The starting design was an antibody Fv modelled against a heavy-metal-associated domain-containing protein from Methanosarcinaceae. Its light chain covered the target's cysteine-bearing loop and the adjoining helix, while its heavy chain lay against the end of a second helix.

Target sequence: MTEDTIRIEGMACGHCQATVDKAIKSVNGVQDVNVDLENKQATVTYDPATASLDEIKSAVSNAGYTVVE

Starting design: VH: EVQLQQSGPELVKPGASVKISCKASGYTSTNLNINWMKQSPEKSLEWIGEIGSGPVEDTDNQKFKAKATLTVDKSSSTAYMQLKSLTSEDSAVYYCARNSYAYWGQGTSVTVSS VL: DIVLTQSPASLAVSLGQRATISCRASESLLYKNNYGLQWYQQKPGQPPKVLIYAAKLLQSGVPARFSGSGSGTDFSLNIHPVEEDDIAMYFCQQDYDDVLTFGGGTKLEIK

A model of the two together, with the target as the first chain:
Amino acid sequence: MTEDTIRIEGMACGHCQATVDKAIKSVNGVQDVNVDLENKQATVTYDPATASLDEIKSAVSNAGYTVVE
Amino acid sequence: EVQLQQSGPELVKPGASVKISCKASGYTSTNLNINWMKQSPEKSLEWIGEIGSGPVEDTDNQKFKAKATLTVDKSSSTAYMQLKSLTSEDSAVYYCARNSYAYWGQGTSVTVSS
Amino acid sequence: DIVLTQSPASLAVSLGQRATISCRASESLLYKNNYGLQWYQQKPGQPPKVLIYAAKLLQSGVPARFSGSGSGTDFSLNIHPVEEDDIAMYFCQQDYDDVLTFGGGTKLEIK
């Protein structure tokens, strides 16, 4: 298992936590997600053999948020 | 910068239909998720629904199901709302918004008059 | 649907003083450790502008004299010190439920 943190802009709502959480969890191989609205980031635990950080970032972008590189 | 540009004001007769556009620009996401709101002349706000071109599930307010049809054209980054069978109760300013309401269009005034 | 009741409907506050606007929800807005409650400012002829999200978090570019507080069903927007630019309508809005709802609004004036 690998743990990575991604920075996310545009989370300006209470429901944004649930939306980003759901989007990241839809990626096969993701075990756990912690969305932090105050610090504008998500910490993701995933199996690197099954999922990639790029797939996780794409899921966030497809949900309408901006991943900061 | 992120911008939402709505189509211009509409003056229409009862029973007609109108289609309002909301064009998004200034961000890198390939998907477009747009919320629509109605603001009555008494300044109350009502959520109509959300439409998207990505994996986020669409949600609608059942109150507006027969009145409003939401569509999106991903290739032009434009969302649309069609209001049908218009009555004076539909006279309002209609807004589109993105990113859970951080970015709002300028509003489209719809006036239904006999 | 979740009903949001704002109070007062209008208030007049002297420059430099504190304005407090209340929003009461018909059910709890708690999602994990955050609340699905936003505060908006709307000036005539303009769309609403988000000030506070998740009950307490200040939107980027919004002055620190705006603050949000509350929990469960009872929430407040505070403006201190009140400035001339703050003359506007203020709305709370919940996104806890699948059907989004807004409060009825509060008009702020300077006396």

Numbering is sequential along each chain rather than by an antibody scheme; binder residues are marked heavy or light, and unmarked residues belong to the target. Light Asp95 hydrogen-bonded to the backbone of Gly14 and His15 at the start of the first helix, and light Gln38 to that of Gly14. Heavy Ser29, Asn31, Asn33 and Arg98 bonded to the target backbone from Ser61 to Gly64. All structures and effects on binding were computed by a predictive model rather than measured.

The first mutant, light L57Y, replaced a CDR-L2 leucine that rested against Leu37 and Glu38. Predicted affinity was essentially unchanged. Tyrosine met the same two residues, suggesting that this loop had room for a ring but gained little from one.

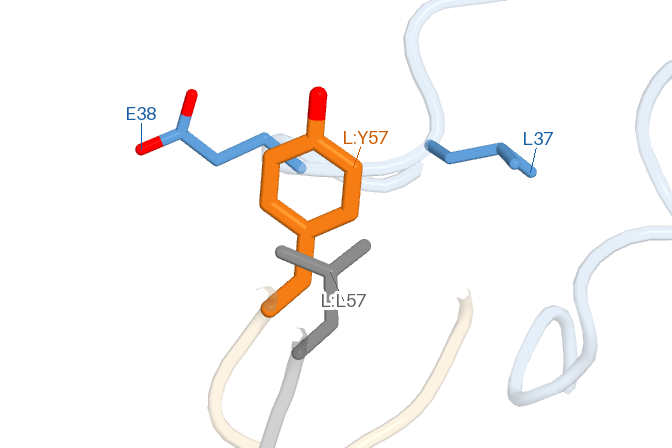
Light L57Y beside Leu37 and Glu38, with the old side chain gray, the new one orange and target residues blue. Only one of the repeated predictions is pictured each time, with dashes for its possible hydrogen bonds; the text goes by what most predictions agree on, which may be fewer bonds.

Heavy N33R altered a CDR-H1 asparagine bonded to the Ala63 backbone. The mutant ranked level with the starting design, which remained the incumbent, or best design so far. Arginine lay against Ala63 without the hydrogen bond, apparently an even exchange.

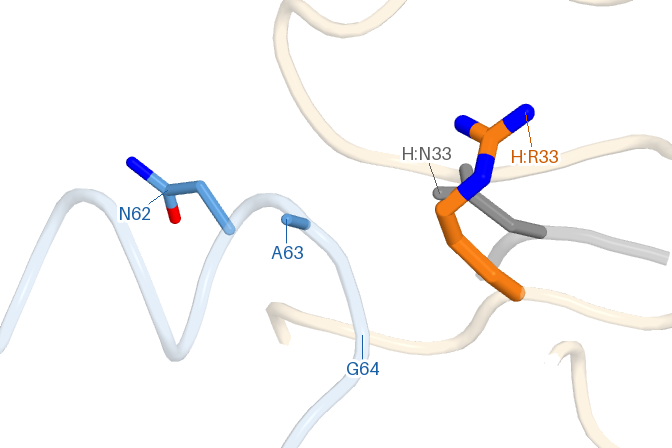
Heavy N33R near Asn62, Ala63 and Gly64.

Heavy G54L was combined with light L57K and S60L. The glycine had grazed Asn62, the leucine had contacted Leu37 and Glu38, and the serine had just reached Lys40. This mutant was predicted to bind far worse. It could not be placed reliably on the target, so no contact or single edit explained the loss.

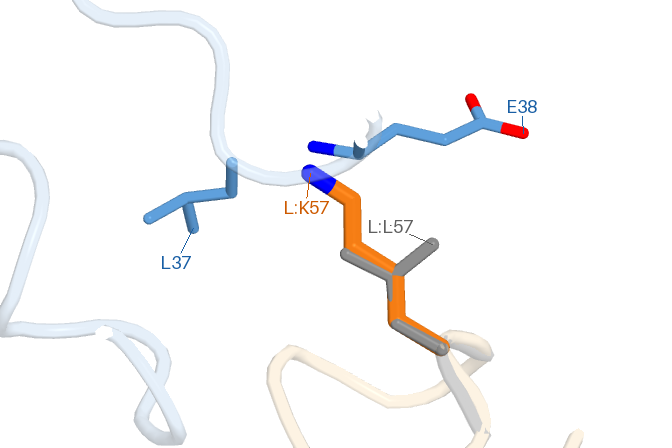
Light L57K, overlaid on the incumbent's pose, with Leu37 and Glu38.

The next mutant joined heavy S29D to light N34Q and S60N. Heavy Ser29 had bonded to the Ser61 backbone, light Asn34 had bonded to Gln17 and touched Leu37, and light Ser60 had skimmed Lys40. The set was expected to reduce affinity. Its pose was uncertain, leaving disruption of those hydrogen bonds as only a possible cause.

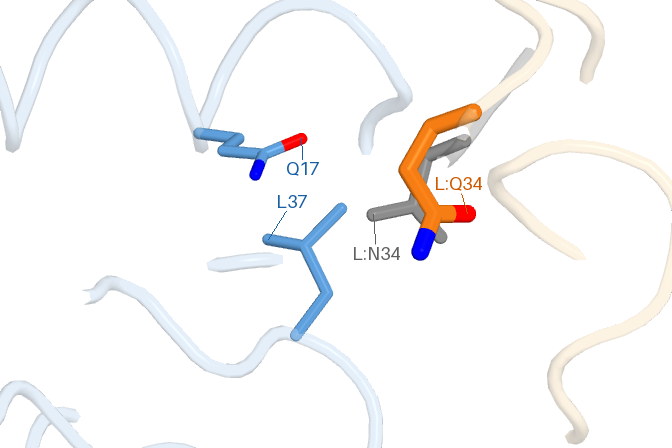
Light N34Q with Gln17 and Leu37.

Heavy N99I changed a CDR-H3 asparagine in marginal contact with Gly64. The mutant ranked higher and became the incumbent. Isoleucine only brushed Ala12 and Cys13, and heavy Asn31 lost its packing against Asn62, so the contacts did not explain the gain. A nonpolar side chain may have seated the loop more favorably.

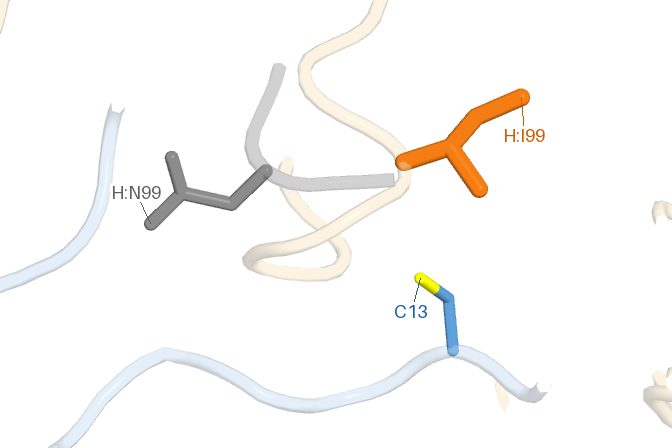
Heavy N99I near Cys13, with the earlier binder overlaid on the mutant's pose.

Light D95Y replaced the CDR-L3 aspartate bonded to the backbone of Gly14 and His15. The result was a much poorer predicted binder, with no dependable pose. The first turn of a helix exposes backbone NH groups that suit a small carboxylate, and a bulky, neutral tyrosine probably could not take over that role.

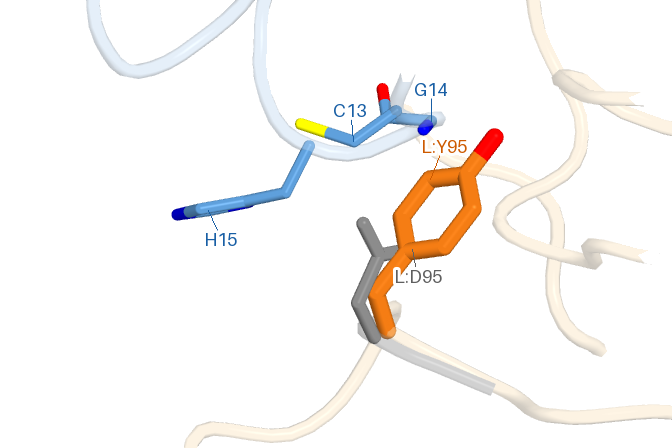
Light D95Y, overlaid on the incumbent's pose, with Cys13, Gly14 and His15.

Heavy T30P came with light Y53F and L57V. The threonine had contacted Ser61, Gly64 and Tyr65, the framework tyrosine Ala12 and Cys13, and the leucine Leu37 and Glu38. The ranking hardly moved. Phenylalanine kept both partners, whereas proline kept only Ser61 and valine only Glu38. Added contacts from heavy Pro55 and Val56 to the second helix may have compensated.

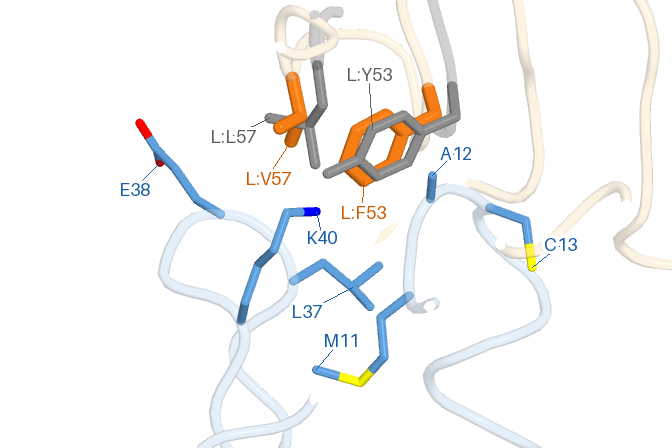
Light Y53F and L57V among target residues including Ala12, Cys13, Leu37 and Glu38.

Heavy P55G, E57A and I99Q changed two CDR-H2 residues without persistent target contacts and the isoleucine that brushed Ala12 and Cys13. This combination ranked lower, although glutamine reached Tyr65. The loss was consistent with a nonpolar preference at heavy position 99, but a more flexible CDR-H2 could also have caused it.

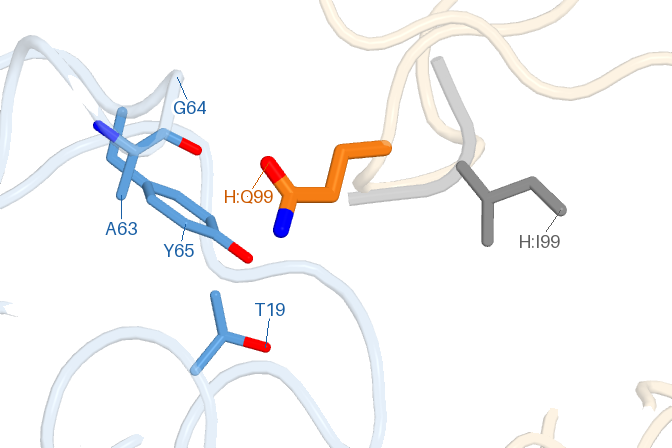
Heavy I99Q near Thr19, Ala63, Gly64 and Tyr65, with the earlier binder overlaid on the mutant's pose.

Heavy Y101M was tested with light G36Y and Y96K. Heavy Tyr101 had lain against Gly10 and Tyr65 and bonded to Gly64 and Thr66; light Gly36 had grazed Gly14, and light Tyr96 had no regular partner. The mutant was predicted to bind worse. Methionine packed without the hydrogen bonds, and light Tyr36 met Gly14 and Gln17. The pose shifted, separating light Tyr31 from the first helix and breaking a salt bridge between light Lys32 and Asp21. Added bulk may have displaced CDR-L1, though no edit was isolated.

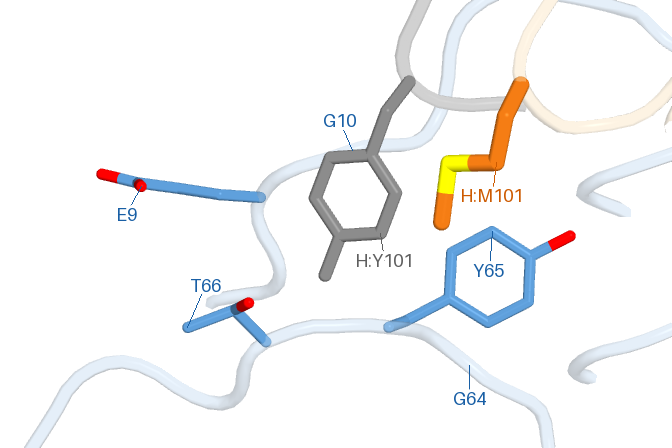
Heavy Y101M with Glu9, Gly10, Gly64, Tyr65 and Thr66.

Heavy N33R was then tried on the current incumbent, where the asparagine had no lasting target contact. No appreciable change in affinity was expected. Arginine scarcely reached Ala63, and renewed contacts between heavy Asn31 and the target's Asn62 seemed to add little.

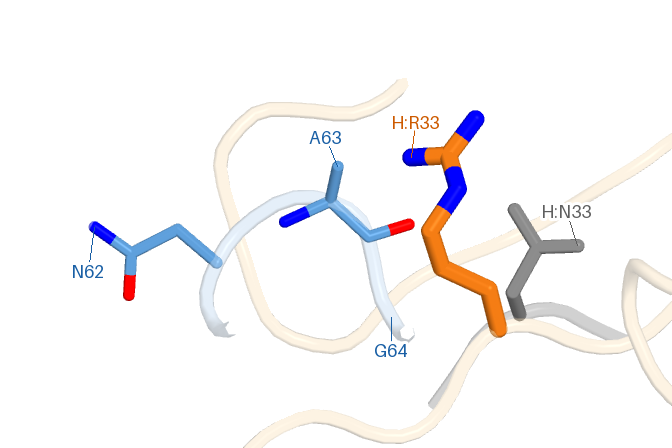
Heavy N33R alongside Asn62, Ala63 and Gly64.

Heavy N33R next appeared with heavy D58R and light L57Y. Neither original heavy residue had engaged the target consistently, while the leucine had touched Leu37 and Glu38. The mutant ranked far higher, and all three edits passed into the incumbent. Heavy Arg33 bonded to the Ala63 backbone and Tyr65, heavy Arg58 lay against His15, and light Tyr57 kept the leucine's partners. The unedited heavy Glu57 gained hydrogen bonds to His15 and Thr19. Since the other two edits had been neutral alone, heavy D58R plausibly drew CDR-H2 onto the first helix, although it may have needed their help.

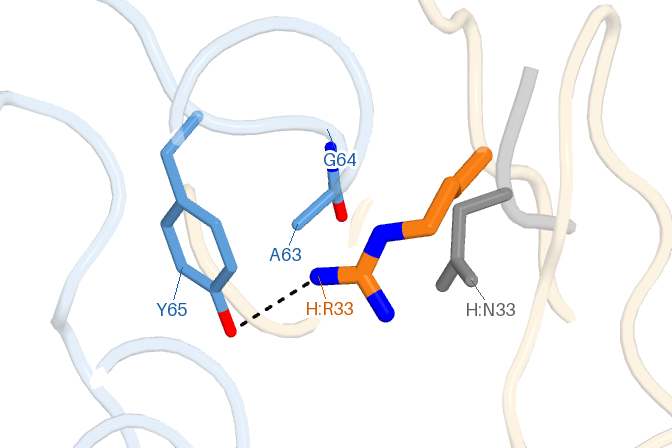
Heavy N33R with Ala63, Gly64 and Tyr65.

Heavy S29F, V56I and A102D replaced a serine grazing Ser61, a valine with no stable contact and an alanine grazing Ala12. Predicted binding stayed about the same. Neither new hydrophobic side chain found a steady partner, and aspartate met Ala12 near the like-charged Glu9. Heavy Arg98 gained a salt bridge to Glu9, perhaps offset by hydrogen bonds lost from heavy Arg33 and Ser100.

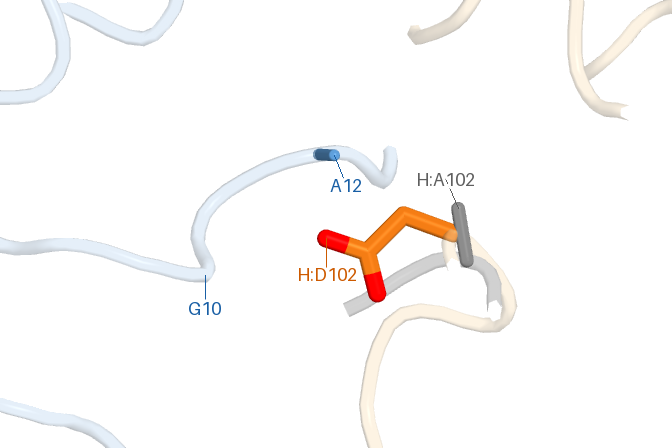
Heavy A102D beside Gly10 and Ala12.

Light Y57L restored leucine where tyrosine had contacted Leu37 and Glu38. The mutant ranked alongside the incumbent, which kept its tyrosine. Leucine covered the same residues, implying that the earlier large gain had come mainly from the heavy-chain edits.

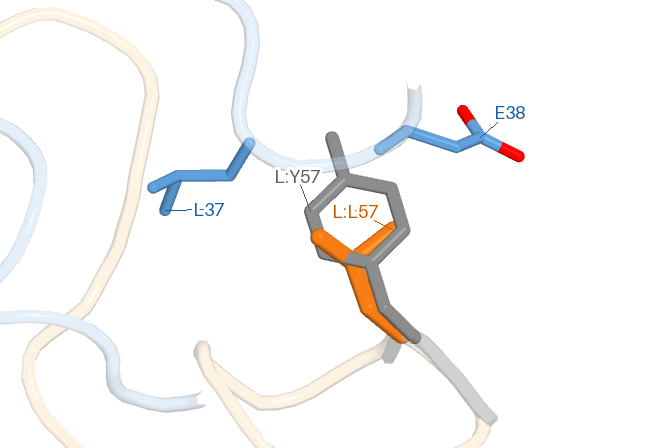
Light Y57L against Leu37 and Glu38.

Heavy S29F and A102D returned with light Y35F, at positions that had only skimmed Ser61, Ala12 and Gly14, respectively. The mutant was a comparable predicted binder. Light Phe35 still skimmed Gly14, heavy Phe29 made no lasting contact, and heavy Asp102 met Ala12. The salt bridge from heavy Arg98 to Glu9 again appeared to be balanced by lost hydrogen bonds.

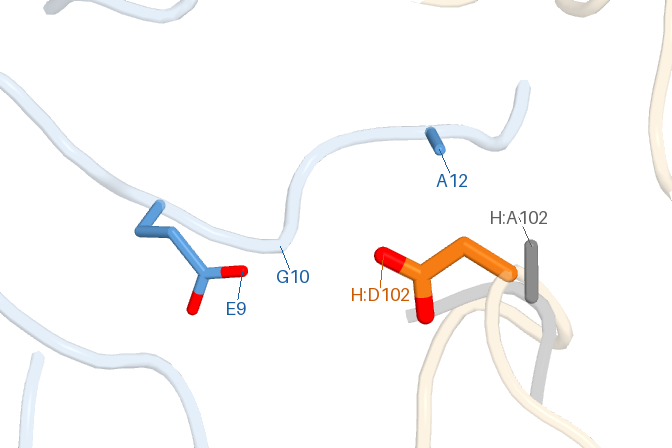
Heavy A102D with Glu9, Gly10 and Ala12.

Heavy Y101F was combined with light D95K and Y96W. Heavy Tyr101 had contacted Glu9 and Gly10 and bonded to Gly64 and Thr66, light Asp95 had held the backbone of Gly14 and His15, and light Tyr96 had brushed His15. These edits were expected to reduce affinity sharply. No reliable pose emerged. A positive charge facing the helix's exposed NH groups was the likeliest cause, though it was not tested alone.

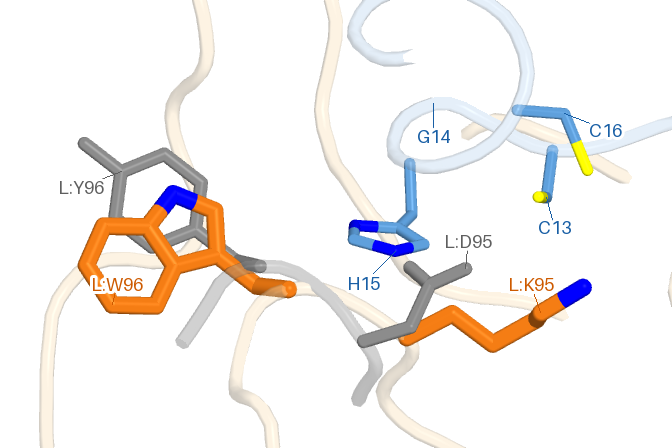
Light D95K and Y96W near Cys13, Gly14, His15 and Cys16.

Heavy Y101F was also combined with heavy A102D and light Y35F. This removed the heavy-chain tyrosine bonded to Gly64 and Thr66 and changed the residues grazing Ala12 and Gly14. The mutant was predicted to bind better and became the incumbent. Heavy Phe101 had no steady partner, heavy Asp102 met Ala12 near Glu9, and light Phe35 stayed by Gly14. New hydrogen bonds ran from heavy Tyr27, Thr28 and Ser29 to the target's Gly64, Thr66 and Ser61, respectively, so losing the heavy Tyr101 hydroxyl may have freed this segment for CDR-H1. The other two edits had been neutral alongside heavy S29F, so keeping that serine may also have mattered.

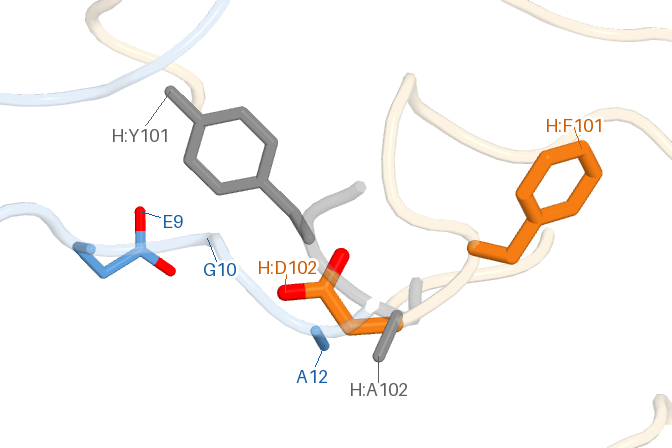
Heavy Y101F and A102D near Glu9, Gly10 and Ala12, with the earlier binder overlaid on the mutant's pose.

Heavy S29N and N31L, with light D95E, altered residues bonded to the target backbone at Ser61, at Asn62, and at Gly14 and His15, respectively. The mutant ranked far lower. Heavy Asn29 disengaged, heavy Leu31 merely rested on Asn62, and neighboring CDR-H1 hydrogen bonds disappeared. Glutamate kept the bond to Gly14 but not to His15. Both patches probably required precise side-chain geometry, although their shares of the loss could not be separated.

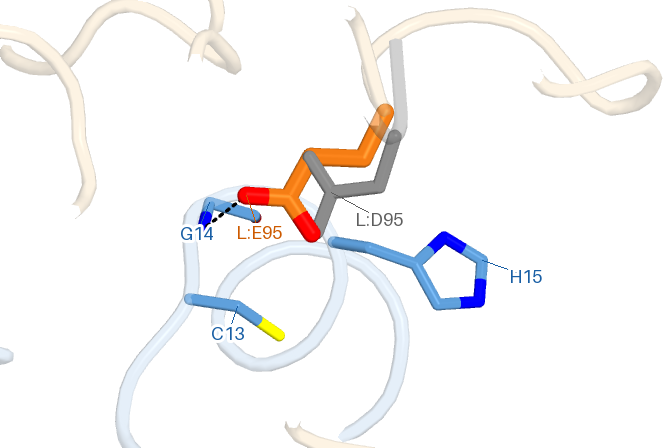
Light D95E with Cys13, Gly14 and His15.

Light Q38D replaced a glutamine that touched Cys13 and bonded to the Gly14 backbone. This gave a poorer predicted binder. Aspartate retained both contacts, which therefore did not explain the result; burying another negative charge near light Asp95 may have been costly.

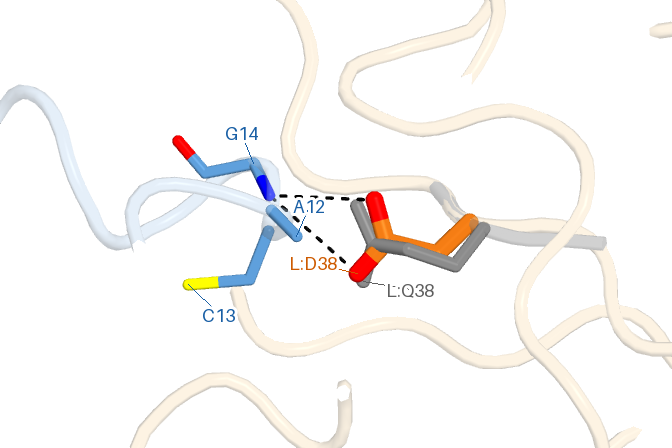
Light Q38D beside Ala12, Cys13 and Gly14.

The best design overall carried heavy N33R, D58R, N99I, Y101F and A102D with light Y35F and L57Y. It ranked far above the starting design, and its interface was predicted with confidence.

Final design: VH: EVQLQQSGPELVKPGASVKISCKASGYTSTNLRINWMKQSPEKSLEWIGEIGSGPVERTDNQKFKAKATLTVDKSSSTAYMQLKSLTSEDSAVYYCARISFDYWGQGTSVTVSS VL: DIVLTQSPASLAVSLGQRATISCRASESLLYKNNFGLQWYQQKPGQPPKVLIYAAKYLQSGVPARFSGSGSGTDFSLNIHPVEEDDIAMYFCQQDYDDVLTFGGGTKLEIK

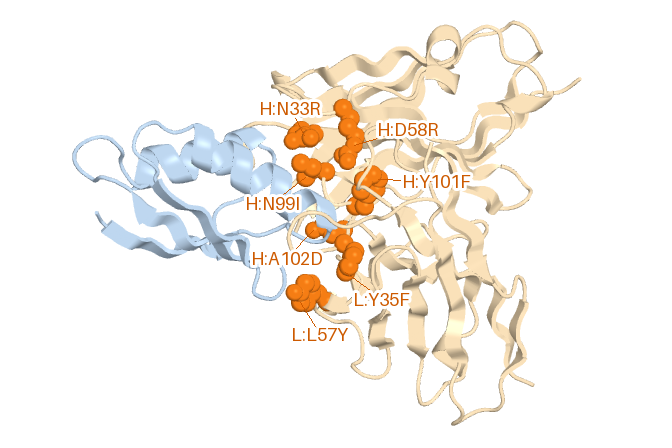
The final complex, with the target pale blue, the binder pale orange and side chains that differ from the start as orange spheres.

Taken together, the predictions favored a binder that satisfied the target's exposed backbone at two helix ends. At Gly14 and His15, this meant a short carboxylate at light 95 and a neutral amide at light 38. From Ser61 to Thr66, it meant small hydrogen-bonding side chains at heavy 28 to 31, apparently helped by phenylalanine at heavy 101. Isoleucine was favored at heavy 99, as were arginines at heavy 33 and 58 when introduced together, with heavy Glu57 reaching His15 and Thr19. Light 57 accepted either leucine or tyrosine. The predictions argued against an aromatic ring at light 95 or an aspartate at light 38 and, from combined edits only, against lengthening light 95 or reversing its charge, adding bulk at light 36, or removing the hydrogen bonds of CDR-H1.